Side-chain swaps in a minibinder against a fungal dioxygenase domain

A phenylalanine on one of the target's strands stands out at this site, its ring surrounded in the starting design by methionine and leucine side chains from the binder's N-terminal end. The target is the VOC domain of 4-hydroxyphenylpyruvate dioxygenase from Neurospora crassa, and the binder is a helical minibinder of 85 residues.

Target sequence: GYDHVTWWVGNAKQAASYYNTVFGFKTLAYRGLETGSRYFASYVVGNADVRFVFTSPIRSQKCLPEEEPISDADRKLLQECHEHLEKHGDAVKDVAFEVDNVDGVFHKAVAAGADVVQEPTTLTDKMHGSVRTAVIRTYGDTTHTLISR

Starting binder sequence: MSGKSMFLLMQILIVLIVVPAFVQGMFVMALITMFERGEPSKQEIIDKIDKTADDAIGMGQLSEKEIKKLEKAKEEMKRLARNAN

Computed backbone of the complex, before any changes:
């Protein structure tokens, strides 16, 4: 079934606060500078079966000091996020679904015309076991993460 | 949630990209809540789409242009629901 929606927004705290106030969501988790995330802040909010992750850049790519020791991967993600914000404003970036058969759903989606963002991959965590994931893009810039836990 | 429901949600979210983010969120919240509680009929899905669009307009936060886009998106979502396999 449904797992969560990730939003790329200009101000993750403000977006989370809006959902807290207007729709009764509760903040479940936070990731940011204080927890080791140097370039993005994320607020996880929930209401019953619905979970949203609001993610925003802490700093503009354009405002980074030239000496900033940012990895190539983080720089690309930051650039992608700013481009998405410029094109769409605050908008859904990814919808994640928990499925029984990640590979099956992935291959059906690709056969139907979806673009591949990430091939099916298994991530293993000693405490939480294995997670199978894949990422596709069906239309525009929005992606879908498929998860089997 | 069934594979049919998941696929329909994916199609609906594509249609919603043109409306303001809070409207997208209202639809995600309404439809996910409905699908996680069971397998709704096509008519139940259509009725939820209509109600959610009315609720979004009723919040008074949308311009005339945004309402027009939402009405067009609403009709496209209803067509997707009617045609779902």
């Amino acid at each position: 079934g449904y797992d969560h929606v990730t939003w790329w927004v200009g101000n993750a705290k403000q977006a989370a606060s809006y959902y807290n106030t207007v729709f009764g969501f509760k903040t479940l988790a936070y990731r940011g500078l204080e927890t080791g995330s140097r370039y993005f802040a994320s607020y996880v909010v929930g209401n019953a079966d619905v979970r949203f992750v609001f993610t925003s850049p802490i700093r503009s790519q354009k405002c980074l000091p030239e000496e900033e020791p940012i990895s190539d991967a983080d720089r690309k993600l930051l650039q992608e996020c700013h481009e998405h914000l410029e094109k769409h404003g605050d908008a859904v970036k990814d919808v994640a679904f928990e499925v029984d058969n990640v590979d099956g759903v992935f291959h059906k989606a690709v056969a139907a015309g979806a673009d591949v963002v990430q091939e099916p991959t298994t991530l293993t965590d000693k405490m939480h076991g294995s997670v199978r994931t894949a990422v596709i893009r069906t239309y525009g810039d929005t992606t879908h993460t498929l998860i089997s836990r | 949630m069934s594979g049919k429901s998941m696929f329909l949600l994916m199609q609906i979210l594509i249609v919603l990209i043109v409306v303001p983010a809070f409207v997208q969120g209202m639809f995600v919240m309404a439809l996910i809540t409905m699908f996680e509680r069971g397998e709704p009929s096509k008519q139940e899905i259509i009725d939820k789409i209509d109600k959610t669009a009315d609720d979004a307009i009723g919040m008074g936060q949308l311009s005339e242009k945004e309402i027009k886009k939402l009405e067009k998106a609403k009709e496209e979502m209803k067509r997707l629901a009617r045609n779902a396999n």

Every structure and outcome here reflects a computed view of the interface, and none comes from the bench. Each variant makes one swap in the binder and is compared with the parent sequence, meaning the best design up to that point.

With leucine in place of Val28, on the binder's second helix, the modelled interface improves greatly. Valine reaches only the target's Phe52, while leucine also meets Val5 and Trp7. The longer side chain probably fills this hydrophobic patch on the strands more completely. A salt bridge also forms between the binder's Arg37 and the target's Asp49, which may be part of the benefit. Leu28 enters the parent sequence.

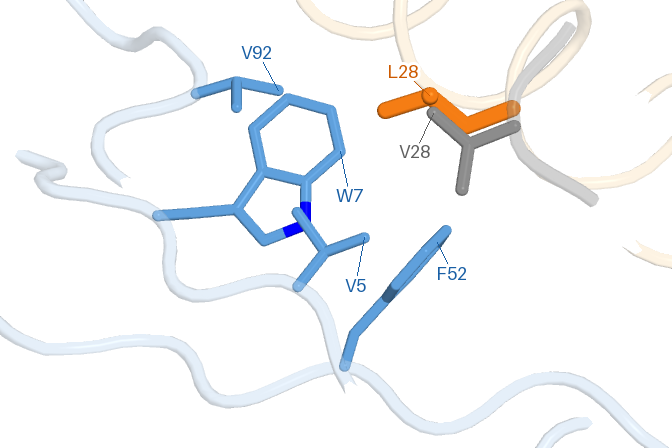
Leucine (orange) in place of the binder's Val28 (gray), with target residues Val5, Trp7, Phe52 and Val92 in blue. Here and below, any dashes link polar atoms that lie close in one sampled model; the text goes by what most predictions agree on, which may be fewer bonds.

Leucine in place of Glu36, farther along that helix, is predicted to impair binding severely. Both side chains lie against the target's Tyr2 and Asp49, but only glutamate can hydrogen-bond to the backbone of Tyr2. The neighbouring bridge from the binder's Arg37 to Asp49 goes too. Nonpolar contact seems a poor substitute for these polar links, and Glu36 stays.

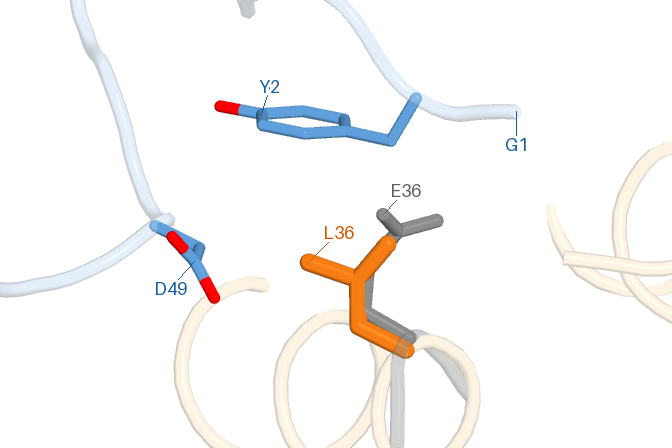
Leucine in place of Glu36, beside the target's Gly1, Tyr2 and Asp49.

Valine in place of Met59, on the third helix, leaves the modelled interface about as good as before. In the parent, this methionine only grazes the target's Tyr18 and Val22, and valine makes no lasting contact, so there is apparently little to lose. Elsewhere, the binder's Met29 picks up the target's Tyr19, while Met26 lets go of the target's Phe23. The swap is not carried forward.

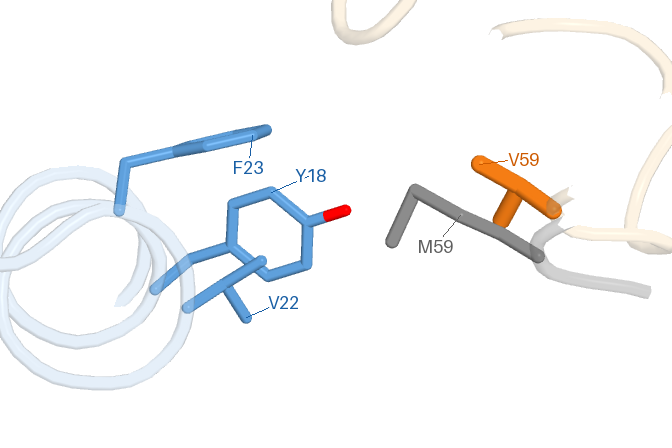
Valine in place of Met59, with the target's Tyr18, Val22 and Phe23.

The modelled interface deteriorates with alanine in place of Gln24, on the second helix. Glutamine rests against the target's Trp7 and hydrogen-bonds to the backbone of Val92. Alanine's methyl group cannot form that bond and hardly reaches the ring, which is the likely cost. The binder's Leu13 gains contact with Val92, but Ile17 comes away from the target's His88. The parent keeps Gln24.

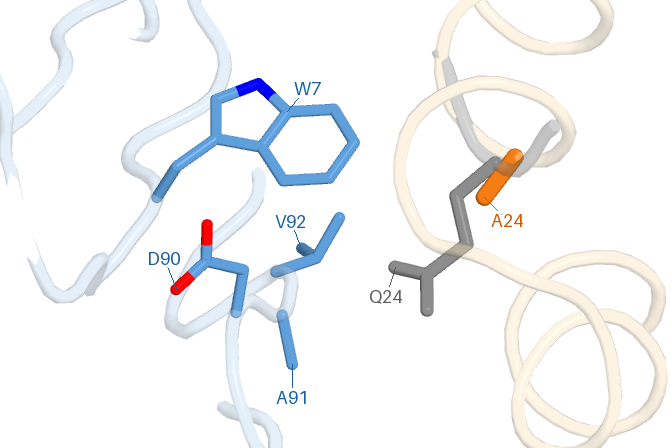
Alanine in place of Gln24, near the target's Trp7, Asp90, Ala91 and Val92.

Threonine in place of Met10, on the first helix, makes little difference to predicted binding. Methionine touches the target's Phe97 and His144, and the shorter threonine keeps only His144. The binder's Met1 and Met6 also lose the target's Phe97 and Val99, respectively. The contacts do not explain why these losses are tolerated. With nothing gained, Met10 remains.

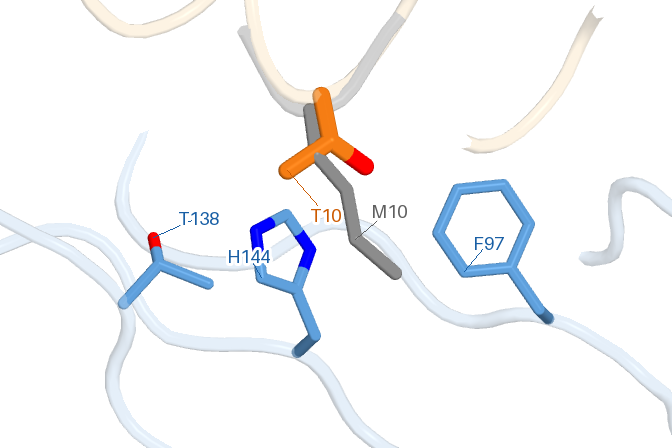
Threonine in place of Met10, with the target's Phe97, Thr138 and His144.

With leucine in place of Met6, a turn earlier on the same helix, the modelled interface deteriorates sharply. Methionine spans the target's Phe97 and Val99, whereas leucine holds only Phe97, and the binder's Met1 slips off that ring. Leucine's branched end may fit poorly here. However, the same contacts vanish harmlessly in the Thr10 variant, so they cannot by themselves account for so large a drop. Met6 is retained.

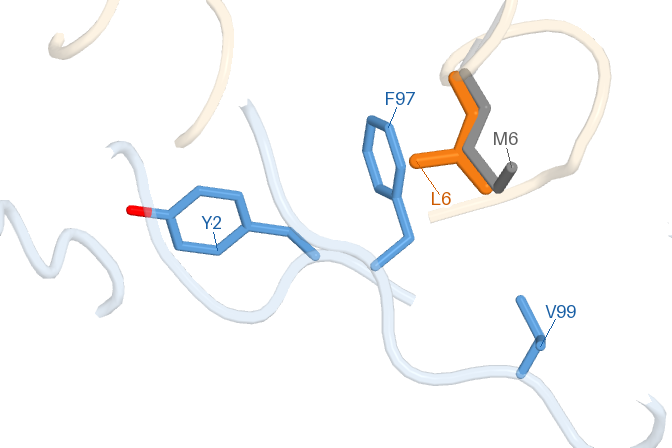
Leucine in place of Met6, alongside the target's Tyr2, Phe97 and Val99.

Lysine in place of Arg37, at the far end of the second helix, is predicted to impair binding. Arginine forms a salt bridge with the target's Asp49, while lysine finds no stable partner on the target despite carrying the same charge. The reach and broad hydrogen-bonding edge of the guanidinium group probably matter, and arginine stays in the parent.

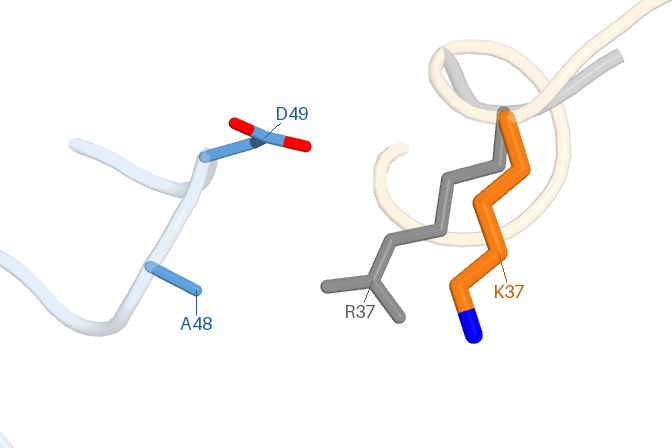
Lysine in place of Arg37, with the target's Ala48 and Asp49.

Glutamate in place of Gly3, at the start of the first helix, is predicted to improve binding. Glycine has no persistent contact with the target. Glutamate lies against Val105 and forms a salt bridge with Lys108, both on a target helix, so the gain plausibly comes from extending the interface to a complementary charge. Glu3 joins Leu28 in the parent sequence.

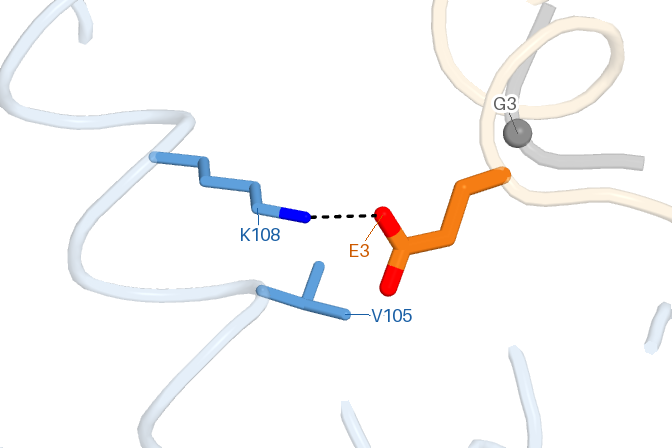
Glutamate in place of Gly3, near the target's Val105 and Lys108.

The modelled interface improves with proline in place of Ile14, late in the first helix. Isoleucine contacts Thr138 and Tyr139 in a target loop, and proline contacts Tyr139 and Thr142. Backbone hydrogen bonds appear from the binder's Met10 to Thr138 and from its Gln11 to Tyr139, and its Phe7 settles on the target's Val105. Proline lacks the amide hydrogen that normally bonds to the preceding helical turn, so it may free backbone carbonyls there to engage the loop. Pro14 is carried forward with Glu3 and Leu28.

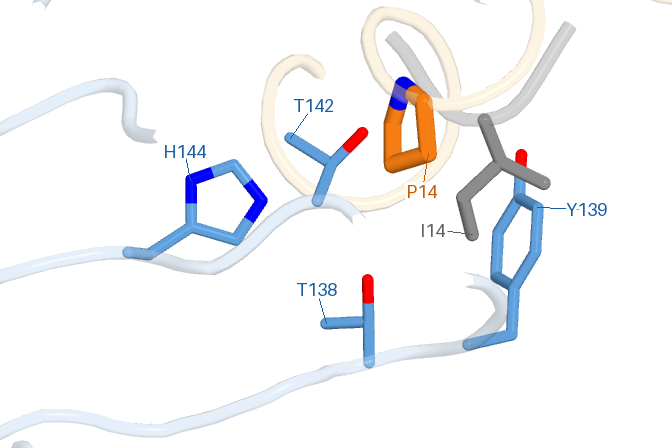
Proline in place of Ile14, with the target's Thr138, Tyr139, Thr142 and His144.

Predicted binding holds level with tyrosine in place of Phe22, on the second helix. Either ring leans on the target's Tyr18, and the added hydroxyl shows no new bond to the target. The binder's Met26 loses touch with the target's Phe23, again without evident cost. The parent keeps phenylalanine.

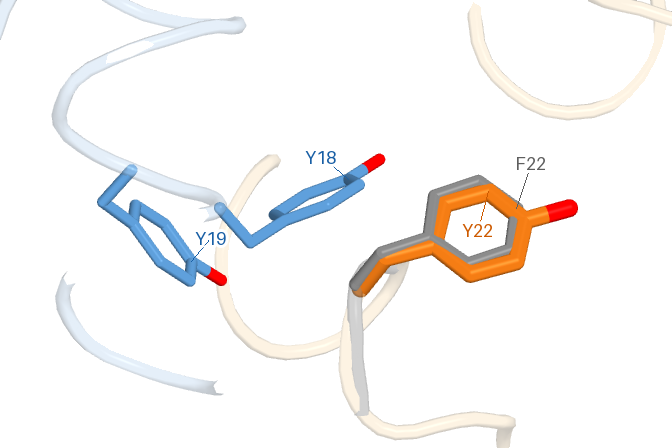
Tyrosine in place of Phe22, beside the target's Tyr18 and Tyr19.

Leucine in place of Val15, next to the proline, has no appreciable effect on the modelled interface. Valine only brushes the target's Tyr139, and leucine makes fuller contact with it. That tyrosine is already engaged by the binder's Gln11 and Pro14, so further coverage may add little. Val15 stays.

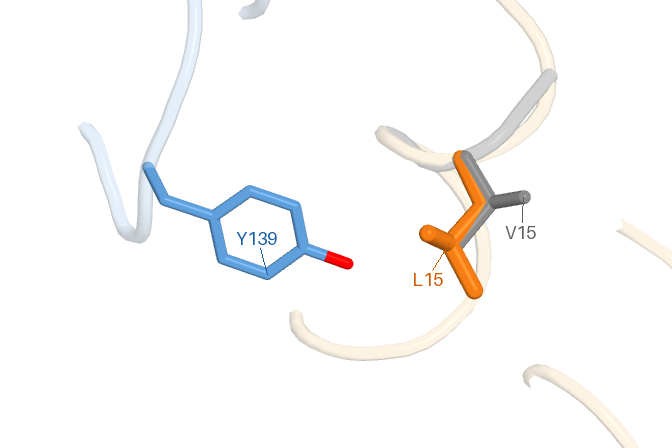
Leucine in place of Val15, with the target's Tyr139.

Isoleucine in place of Met6 leaves predicted binding much the same. In the current parent, methionine reaches the target's Phe97, Val99 and Val105, while isoleucine keeps only Phe97. The binder's Glu3 and Phe7 gain contacts with the target's Val105 and Lys108, respectively, which may compensate. The earlier leucine also keeps only Phe97 yet fares far worse, but it sits in a parent without Glu3 and Pro14, so side-chain shape and background cannot be separated. The parent is unchanged.

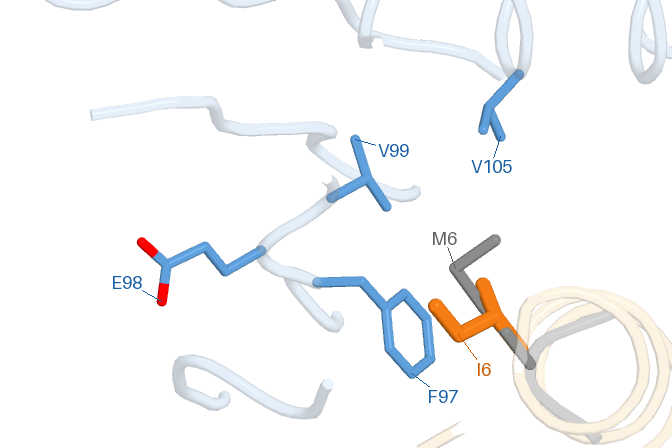
Isoleucine in place of Met6, near the target's Phe97, Glu98, Val99 and Val105.

With isoleucine in place of Met29, on the second helix, the modelled interface neither improves nor deteriorates. Both residues nestle against the target's Phe23, Phe25 and Phe52, suggesting that this aromatic cluster accepts either hydrophobic shape. An added backbone hydrogen bond between the binder's Met10 and the target's His144 brings no clear advantage, and Met29 is kept.

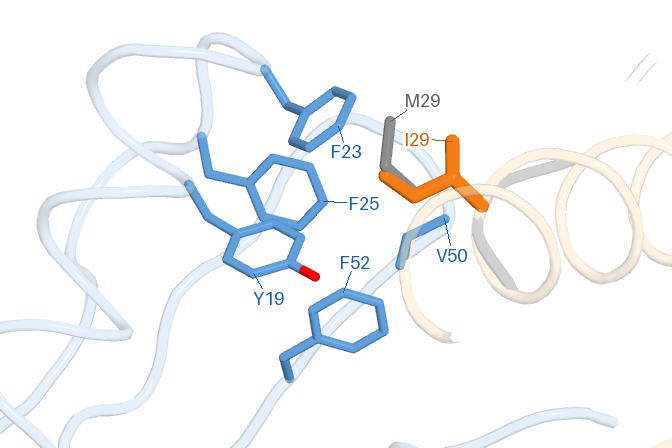
Isoleucine in place of Met29, with the target's Tyr19, Phe23, Phe25, Val50 and Phe52.

Tyrosine in place of Leu28 is predicted to bind about as well as the parent. The ring keeps the target's Val5 and Phe52, gives up Trp7, and extends to Val92 and Val95. Elsewhere, the binder's Glu3 meets the target's Val105, and Met10 gains a backbone hydrogen bond to the target's His144. The patch seems to reward something larger than valine, with no further return on bulk beyond leucine. Leu28 remains.

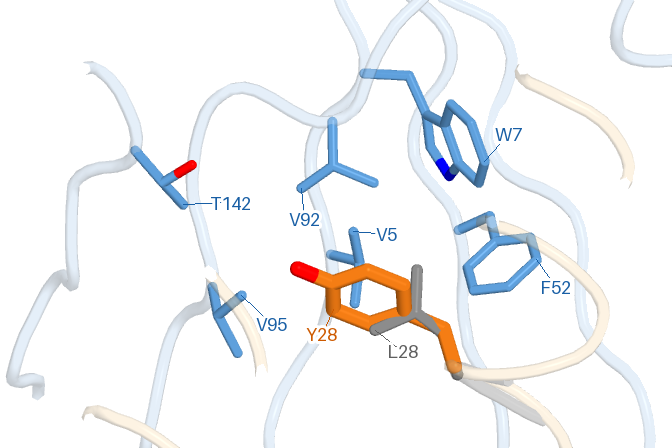
Tyrosine in place of Leu28, among the target's Val5, Trp7, Phe52, Val92 and Val95.

Phenylalanine in place of Met1, in the binder's N-terminal loop, makes the modelled interface deteriorate. Both side chains touch the target's Gly1, Tyr2 and Phe97, so the local contacts offer no explanation. The binder's Glu3 gains the target's Val105, but Arg37 loses its salt bridge to the target's Asp49. That loss could be responsible, as it also accompanies the poorer Lys37 variant. The swap is dropped.

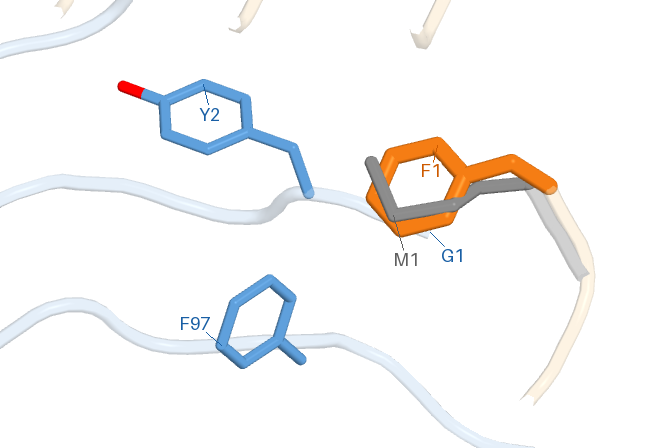
Phenylalanine in place of Met1, with the target's Gly1, Tyr2 and Phe97.

Leucine in place of Met1 is essentially neutral for predicted binding. It keeps the target's Gly1 and Phe97 and loses Tyr2, while the binder's Arg37 bridge survives. Set beside phenylalanine, this suggests that preserving the bridge matters more than preserving every contact of the first residue. Met1 stays in the parent.

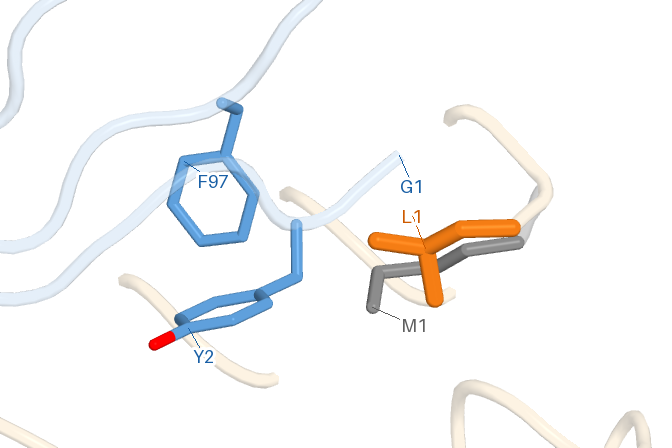
Leucine in place of Met1, beside the target's Gly1, Tyr2 and Phe97.

The modelled interface holds steady with aspartate in place of Glu3. The shorter acid no longer lies along the target's Lys108 but still forms the salt bridge, and the binder's Phe7 now contacts that lysine. Pairing the charges appears to count for more than side-chain length. The parent retains Glu3.

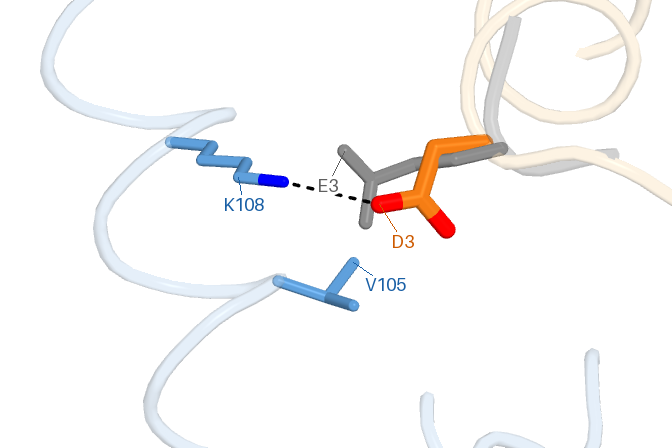
Aspartate in place of Glu3, with the target's Val105 and Lys108.

Asparagine in place of Met10 is predicted to impair binding. It keeps the target's Phe97 and His144 and adds a hydrogen bond to His144, but loses methionine's contact with Ile136 and the backbone bond to Thr138. The binder's Met6 also leaves the target's Val105. Polarity alone is an unlikely cause, since threonine is tolerated here in an earlier parent. That parent lacks the Ile136 and Thr138 contacts at this position, so there may now be more to lose. Met10 is kept.

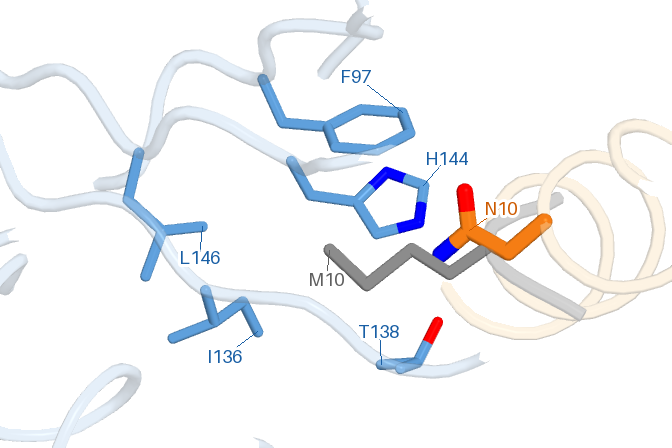
Asparagine in place of Met10, near the target's Phe97, Ile136, Thr138, His144 and Leu146.

The best design overall carries glutamate in place of Gly3, proline in place of Ile14 and leucine in place of Val28. Its modelled interface improves greatly on that of the starting design and is predicted with confidence.

Final binder sequence: MSEKSMFLLMQILPVLIVVPAFVQGMFLMALITMFERGEPSKQEIIDKIDKTADDAIGMGQLSEKEIKKLEKAKEEMKRLARNAN

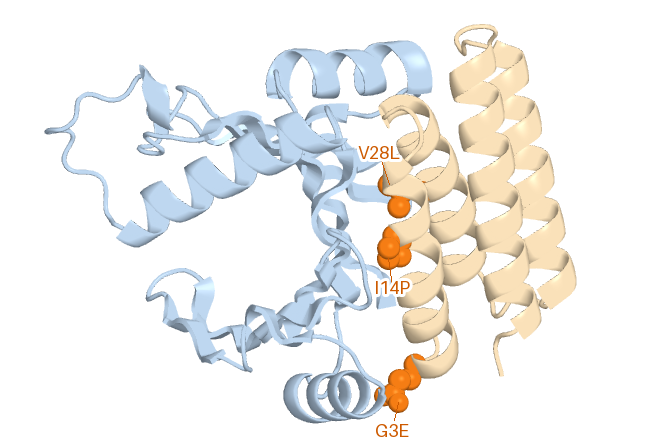
The whole final complex, with the target in pale blue, the binder in pale orange and the side chains that differ from the start as orange spheres.

Against this target, the predictions favor a hydrophobic face secured by well-placed polar links. On the binder's second helix, position 28 does better with leucine or tyrosine than with valine against the target's Val5 and Phe52, and position 29 can offer methionine or isoleucine to the target's Phe23, Phe25 and Phe52. Glutamine at 24 and glutamate at 36 are favored for hydrogen bonds to the target backbone at Val92 and Tyr2, and arginine at 37 for the salt bridge to the target's Asp49.

On the first helix, the predictions favor an acid of either length at position 3, facing the target's Lys108, and proline at 14, beside the target's Tyr139 loop. Methionines at 1, 6 and 10 surround the target's Phe97, and no replacement tried does better, although leucine at 1, isoleucine at 6 and threonine at 10 are each tolerated in the parent where they are tested. The swaps at binder positions 15, 22 and 59 make little difference.

The predictions argue against nonpolar replacements for the hydrogen-bonding side chains at 24 and 36, and against lysine at 37, phenylalanine at 1, leucine at 6 and asparagine at 10. They also favor watching the Arg37 salt bridge after a swap anywhere in the binder, because the modelled interface deteriorates in every variant that loses it.